Scientist: The target is a bacterial DUF985 domain-containing protein. The site combines a strand edge, hydrophobic side chains and charges of both signs, so a binder must satisfy backbone hydrogen bonds, cover greasy surface and place its own charges all at once.

The target is: MLDAEYFIEKLGLEPHIEGGYCKELYQNSRRFDDRPISSTIYYLLKSGQVSKFHRLKSDELWFYHCGSPMLVHEINSAGELSTTRLGLRVEHGYQPQILVSGDTVFGAEVAETDSFCLVSCMVSPGFDYRDFELFSSEALSRIFPQHQTLIRRLNGIWEK

The starting minibinder is: SRRVVVITIKVKDNGGKEYTMKVPAEVSDDGDDDDDDAKMSPDELEFLIDTILFMIRYVRRRQQ

In silico complex, binder last:
């Protein structure tokens, strides 16, 4: 059974400030609005790690590869929370590919304990930190107080 | 009182290329009306510092 450490080493994944591990794969050489037309990464989360709530201007597609299912949490501009299950068990409502629309606050976590999830993400227009917002836990909790428990779990500062 | 501000981190590399990132964070004011200083808790400051350090490392790797 291949584990998280195998992929981290073999794919050259590196820690990211949002959480987890990533590696930039592809950036289209053509540009639109001073961004690559599209870009992709590998992204890996271990159980107990999170992708902190953040927001991009561009759309982001998530493509499941292996491991545990991933829970993708989205908070829309009206403050409504939705959670989509990224995984292979389509009969249980899981989706092998999901879209997070631009300007959506979103984060993620691994569904199973003692596991991991490996995905690819595509961002279009291509990724640039000018479009990236990383919220502190307190800032996001003030914006969406009805979701403070989830926000603090994903974006909390305390690394016990 | 507490409020949210958007802190913008800008880092220039040796070639003059600018990298920008946004960090919405919570600040508070004293009750003192004369003081425009916004204060950040230790946790908010640590979060911001970690994010700044990440951007510095990111910019350095891009120059390799």
């Amino acid at each position: 059974m291949l584990d998280a450490e195998y992929f981290i080493e073999k794919l050259g994944l590196e820690p990211h400030i949002e959480g987890g591990y990533c590696k930039e794969l592809y950036q289209n050489s053509r540009r639109f609005d001073d961004r690559p037309i599209s870009s992709t990464i590998y992204y890996l989360l271990k159980s107990g790690q999170v992708s902190k709530f953040h927001r991009l201007k561009s759309d982001e597609l998530w493509f499941y590869h292996c491991g545990s299912p991933m829970l993708v949490h989205e908070i829309n501009s009206a403050g409504e929370l939705s959670t989509t299950r990224l995984g292979l068990r389509v009969e249980h409502g899981y989706q092998p590919q999901i879209l997070v629309s631009g300007d959506t606050v979103f984060g993620a976590e691994v569904a199973e304990t003692d596991s991991f999830c490996l995905v690819s993400c595509m961002v279009s227009p291509g990724f640039d930190y000018r479009d990236f917002e990383l919220f502190s836990s307190e800032a996001l909790s003030r914006i969406f107080p009805q979701h403070q428990t989830l926000i603090r779990r994903l974006n909390g500062i305390w690394e016990k | 009182s507490r409020r949210v501000v958007v802190i913008t981190i800008k880092v220039k590399d040796n070639g003059g290329k600018e990298y920008t990132m946004k960090v919405p964070a919570e600040v508070s004011d004293d009750g003192d009306d004369d003081d425009d200083d916004a204060k950040m808790s230790p946790d908010e400051l640590e979060f911001l510092i970690d994010t700044i350090l990440f951007m510095i490392r990111y910019v350095r790797r891009r120059q390799q």

Colleague: All structures and binding outcomes here are computed, not measured. The binder's second strand pairs with the target backbone at R130, F132, L134 and S136. Its helix lies across target I17, Y129 and L134, and its first strand meets the helix bearing target R142. Each candidate is compared with the parent sequence, the best design so far.

Scientist: True or false: the binder edits R2→Y + M21→W would favor binding.

Colleague: False; predicted binding is far worse. Y2 removes a like-charge pairing with target R142, but W21 keeps only Y129, losing F132 and L134. Binder K22 also loses its backbone bonds to those two, suggesting that the bulky indole disrupts strand pairing.

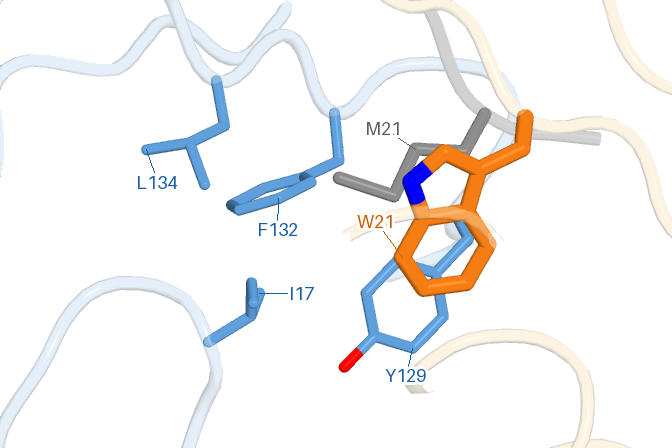
M21→W near target Y129, F132 and L134, with the old side chain gray, the new one orange and target residues blue. Each close-up shows one of several predicted models, with close polar atoms joined by dashes; the discussion ignores those that don't recur across predictions.

Scientist: Is binding better after E26→L + R62→K, or not?

Colleague: Not better; the prediction is about unchanged. Leucine gives up a salt bridge to target R142 but escapes the like charge of E138, which may even out. K62 preserves the salt bridge to target E24.

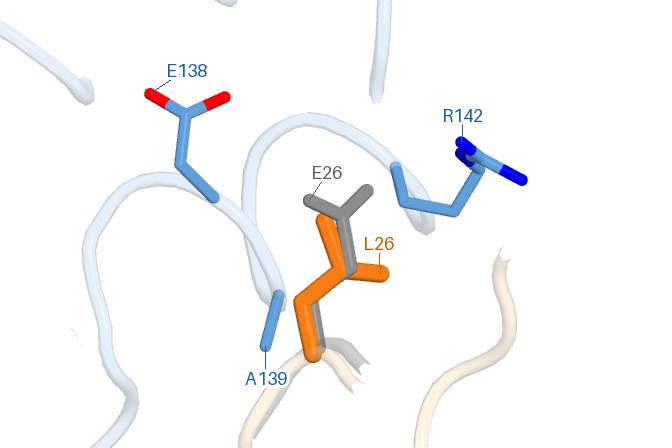
E26→L beside target E138, A139 and R142.

Scientist: Summarise the consequence of E44→Q + F54→R.

Colleague: Greatly reduced binding is predicted. Q44 still hydrogen-bonds to target S136. R54 keeps I17 and reaches W158, but loses H16 and Y129, while binder M55 also leaves Y129. A charge may suit this hydrophobic patch poorly.

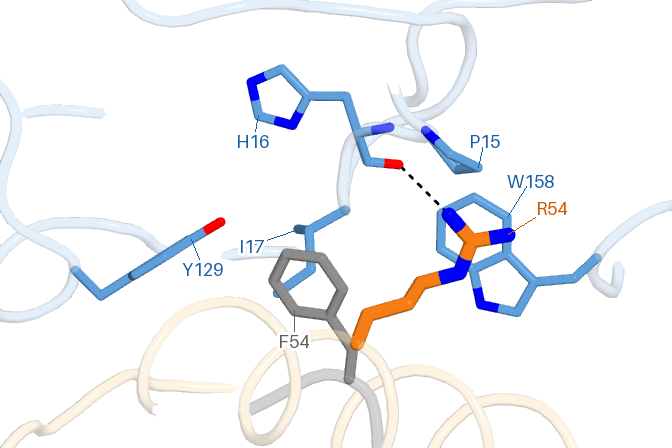
F54→R among target H16, I17, Y129 and W158.

Scientist: Does V4→M + F54→S hurt or help?

Colleague: It hurts badly in the model. M4, on the first strand, loses target R142. Small, polar S54 retains only I17, and binder M55 again leaves Y129, so the patch is probably less well covered.

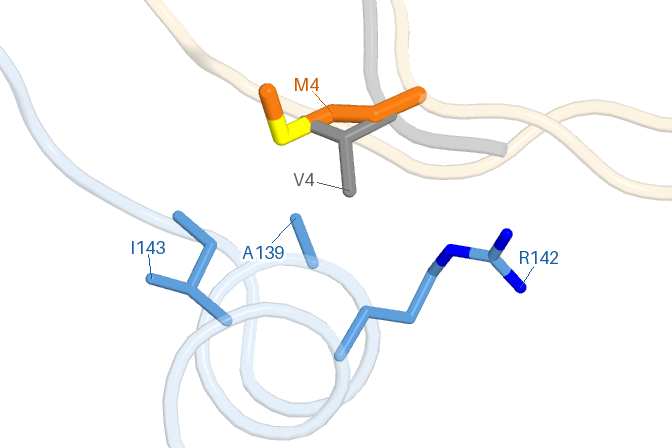
V4→M beside target A139, R142 and I143.

Scientist: Would R3→E + F54→L + R61→L + R62→A favor binding?

Colleague: No, the prediction is far worse, with no reliable placement of the binder. The helix can no longer make its salt bridges to target E14 and E24, a plausible cause, though the edits can't be separated.

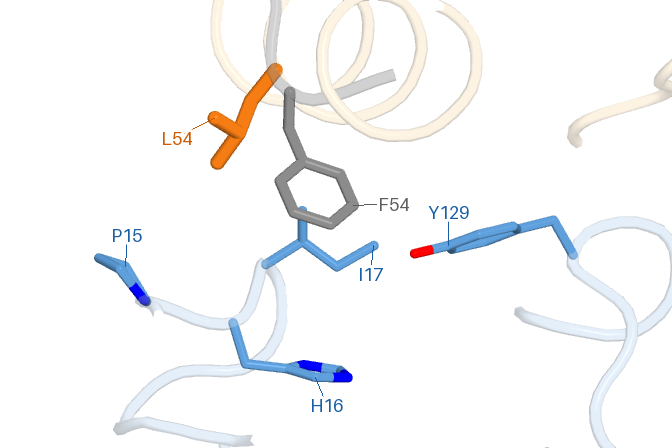
F54→L near target H16, I17 and Y129.

Scientist: Is binding better after T20→M + K22→R + P24→M + F54→L?

Colleague: It is predicted to be about the same. Strand pairing survives, R22 adds a hydrogen bond to the target R130 backbone, and M24, with the amide hydrogen that proline lacks, bonds to L134. L54 touches only I17, so gains and losses may offset.

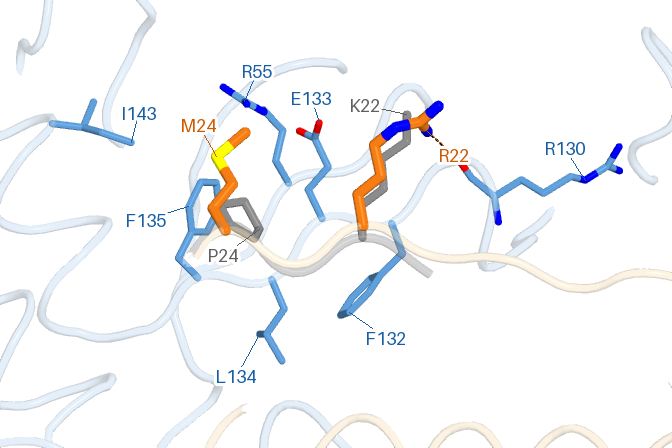
P24→M + K22→R along target R130, F132, E133, L134 and F135.

Scientist: What is the consequence of V23→L + A25→F + E44→R + F47→M?

Colleague: Much weaker predicted binding. L23 and F25 make fuller contact with target L134 and S136 respectively, and M47 keeps the phenylalanine's partners while adding W158. But R44 loses the hydrogen bond to S136, which may outweigh the added contact.

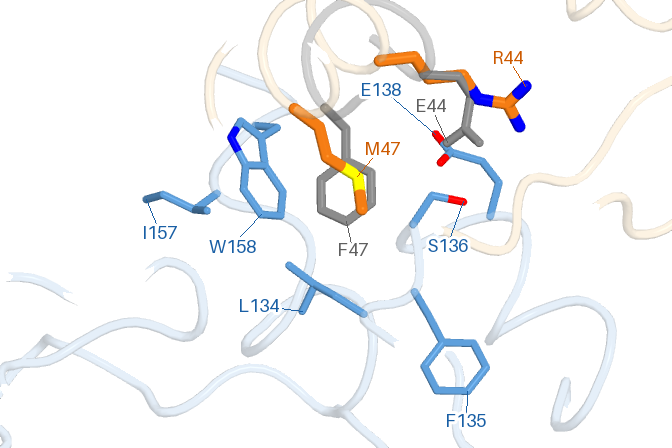
F47→M + E44→R near target L134, F135, S136, E138 and W158.

Scientist: Say whether F54→L + M55→F hurts or helps.

Colleague: It helps, by prediction, and becomes the parent sequence. L54 keeps only target I17, while F55 spans both I17 and Y129. The aromatic ring seems better placed one step along the helix, although M55→F isn't tested alone.

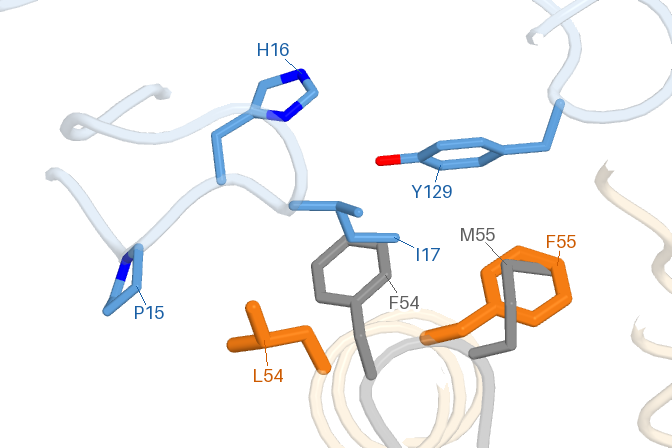
F54→L + M55→F beside target I17 and Y129.

Scientist: True or false: R2→Y + E26→Q + R61→Y + R62→A would improve on that parent.

Colleague: False; modelled binding falls sharply, and the binder's position becomes uncertain. These edits remove the charges that paired with target R142, E14 and E24. Losing both basic residues at the helix end is again suspect.

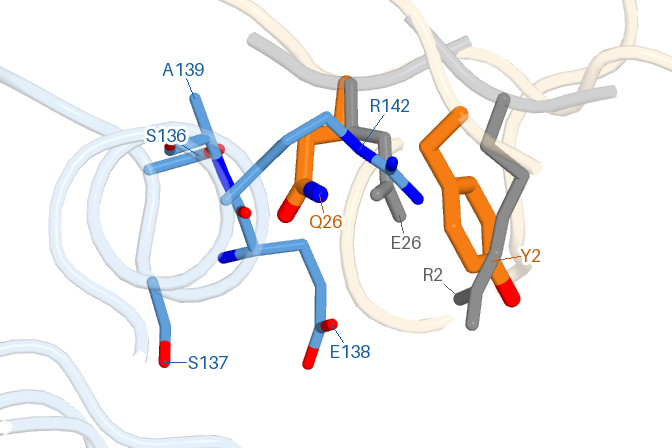
E26→Q + R2→Y near target E138 and R142, with the variant laid onto the parent's pose.

Scientist: Is binding better after K22→I + E44→Y, or not?

Colleague: Not. It's predicted to be far worse, without a trustworthy arrangement. In the parent, K22 lies against acidic target E133 and E44 hydrogen-bonds to S136. Isoleucine lacks the complementary charge, and tyrosine may be too large to replace glutamate.

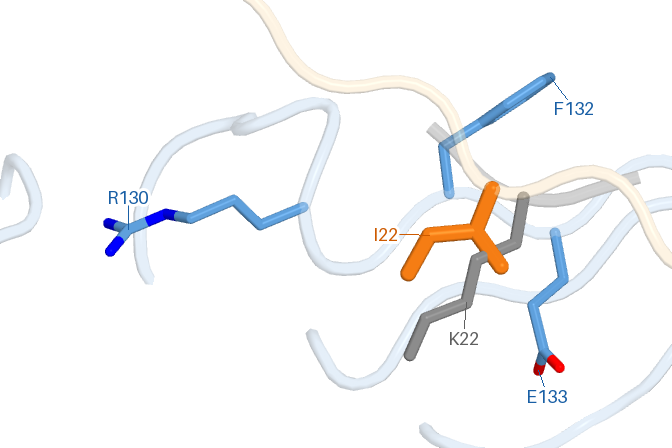
K22→I near target R130, F132 and E133.

Scientist: Summarise the effect of K22→L + E26→Q.

Colleague: Sharply reduced binding is expected, again with no dependable geometry. An earlier candidate tolerated losing E26's charge, so suspicion falls on position 22. Leucine could still make backbone bonds, which hints that the basic side chain beside target E133 matters too.

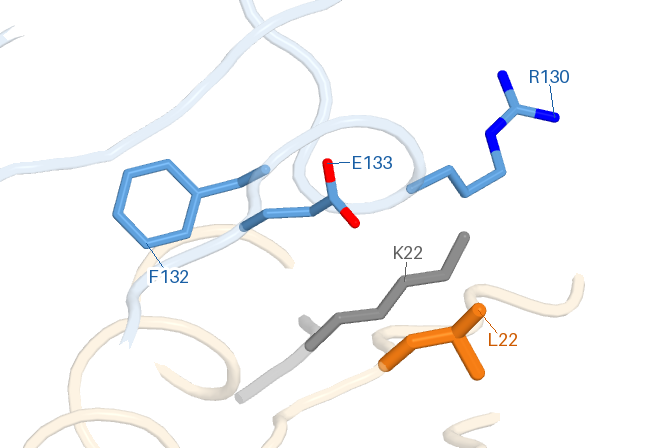
K22→L near target R130, F132 and E133.

Scientist: Does P24→E + E44→A help or hurt?

Colleague: It hurts greatly in the prediction. The new glutamate gains a salt bridge to target R55 and a backbone bond to L134, but sits near negative E133, which binder K22 stops touching. A44 can't hydrogen-bond to S136. Either loss could be responsible.

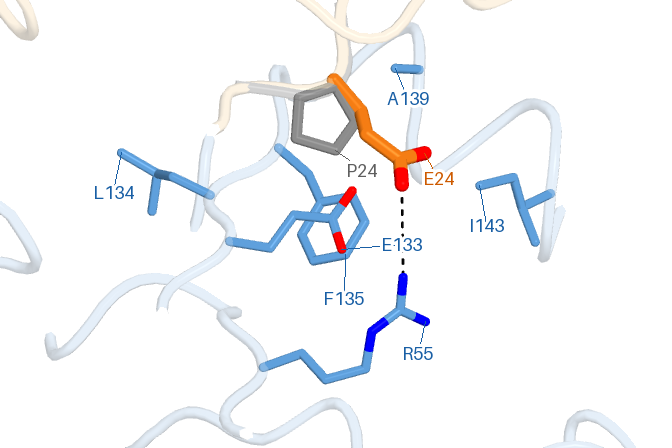
P24→E among target R55, E133, L134 and F135.

Scientist: Would V4→E + A25→L favor binding?

Colleague: No, predicted binding is worse. Valine rested against target A139 and R142, whereas glutamate only grazes R142 and I143 and forms no salt bridge. L25 stays as peripheral as alanine, so the lost nonpolar contact is the likelier cause.

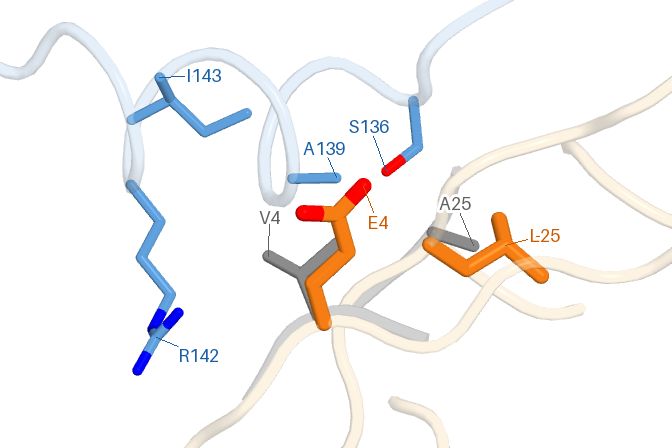
V4→E + A25→L near target S136, A139, R142 and I143.

Scientist: Is binding better after K22→E + E26→D + F47→G + Y58→L?

Colleague: It's far worse in the model, which finds no convincing complex. E22 would put an acid beside target E133, G47 removes the ring covering L134, F135 and S136, and L58 replaces the ring against Y129. Any could contribute.

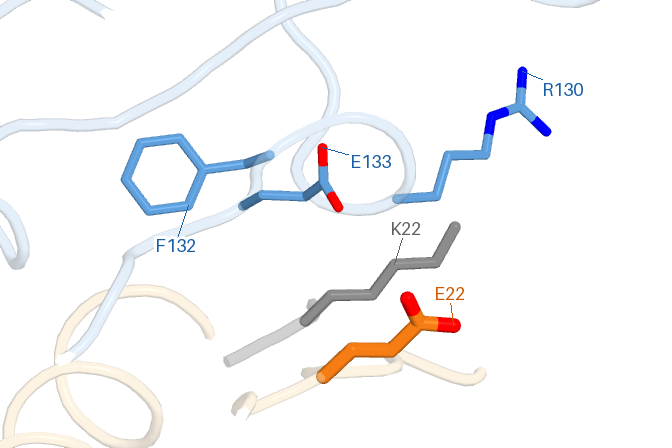
K22→E near target R130, F132 and E133, with the variant laid onto the parent's pose.

Scientist: What follows from A25→S + E44→K + F47→Q + R61→K?

Colleague: Greatly reduced predicted binding, with the placement unresolved. K44 reverses the charge of the residue bonded to target S136, and Q47 puts a polar amide against hydrophobic L134 and F135. Both look more disruptive than the other edits.

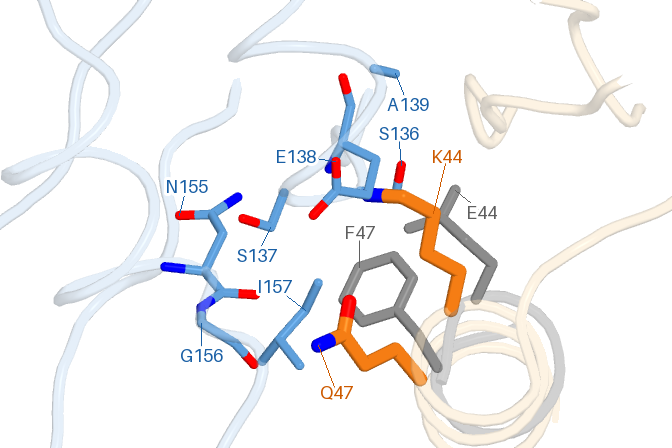
F47→Q + E44→K near target S136, E138 and I157, with the variant laid onto the parent's pose.

Scientist: Say whether T20→S + P24→L + P42→K + R62→K hurts or helps.

Colleague: It helps in the prediction, and all these edits enter the parent sequence. L24 keeps target E133 and F135 and adds the backbone bond to L134. S20 and K62 preserve their bonds to target R130 and E24, K42 makes no lasting contact, and binder R61 loses its salt bridge to E14. Leucine may help, but methionine and glutamate made the same new bond in candidates that didn't improve, so the contacts don't fully explain the gain.

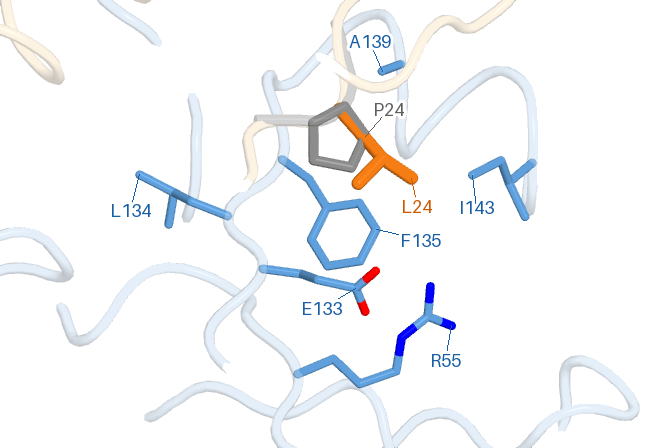
P24→L among target R55, E133, L134 and F135.

Scientist: True or false: L24→Y + E26→K + F47→N + Y58→K would favor binding.

Colleague: False; the computed result is far worse. Y24 adds a hydrogen bond to target E133, but K26 turns the R142 salt bridge into a like-charge pairing. N47 abandons L134, F135 and S136 for W158, and K58 only brushes Y129. Losing those aromatic contacts is probably costly.

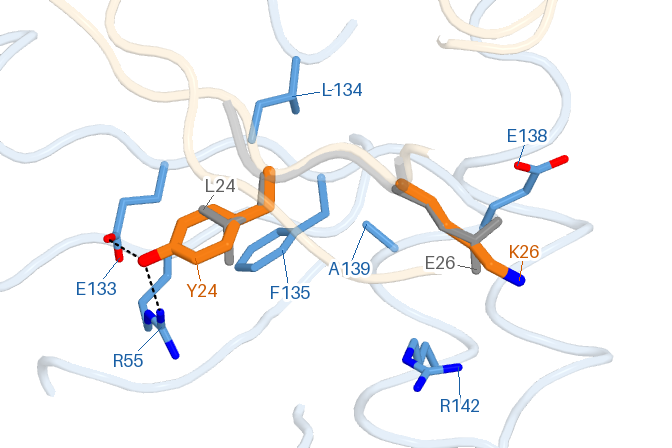
L24→Y + E26→K near target E133, F135, E138 and R142.

Scientist: Is binding better after V27→A + R61→K, or not?

Colleague: Not better; predicted binding is about level, so the parent stays. Neither residue at 27 holds a steady contact. K61 trades a hydrogen bond to the target P15 backbone for a salt bridge with E14, apparently an even exchange.

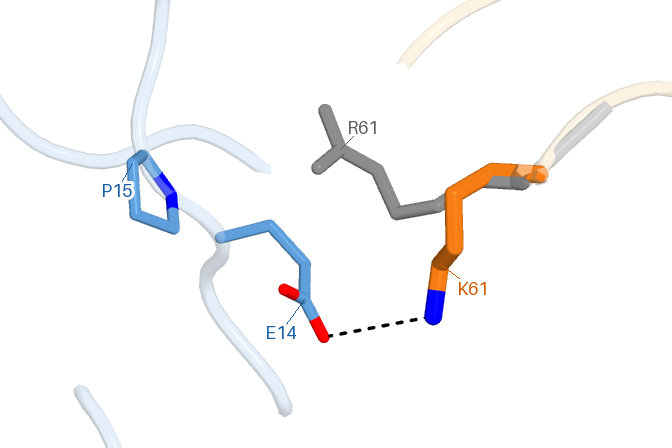
R61→K beside target E14 and P15.

Scientist: Which design is best overall?

Colleague: The one carrying T20→S + P24→L + P42→K + F54→L + M55→F + R62→K. It is predicted to bind better than the start, with a confidently modelled interface.

Its sequence is: SRRVVVITIKVKDNGGKEYSMKVLAEVSDDGDDDDDDAKMSKDELEFLIDTILLFIRYVRRKQQ

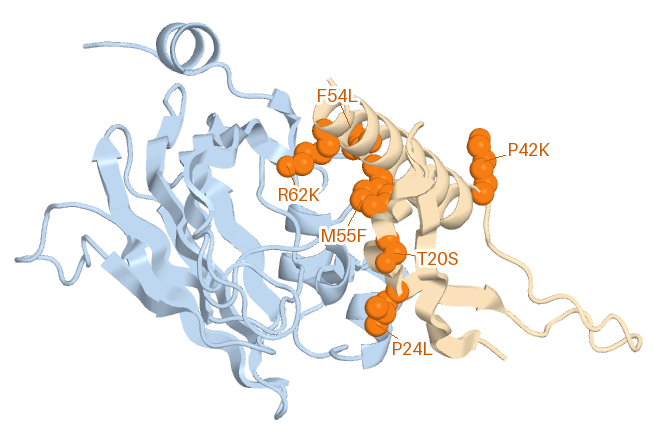
The whole final complex, with the target pale blue, the binder pale orange and side chains that differ from the start as orange spheres.

Scientist: So what does this target want from a binder?

Colleague: Edits came in groups, so each preference is an inference. The predictions favor intact strand pairing from binder positions 20, 22 and 24 to target R130, F132, L134 and S136. Along that strand they favor methionine at 21, lysine or arginine at 22 beside target E133, and leucine at 24. Valine at 4 suits the target helix around A139.

On the binder helix, they favor E44 for its hydrogen bond to target S136, F47 over L134 and F135, and L54, F55 and Y58 across the I17 and Y129 patch. Either lysine or arginine seems to serve at 61 and 62, facing target E14 and E24.

They disfavor tryptophan at 21, aliphatic or acidic residues at 22, an acid at 4, replacing E44, polar residues at 47 or 54, and removing both positive charges from the helix end.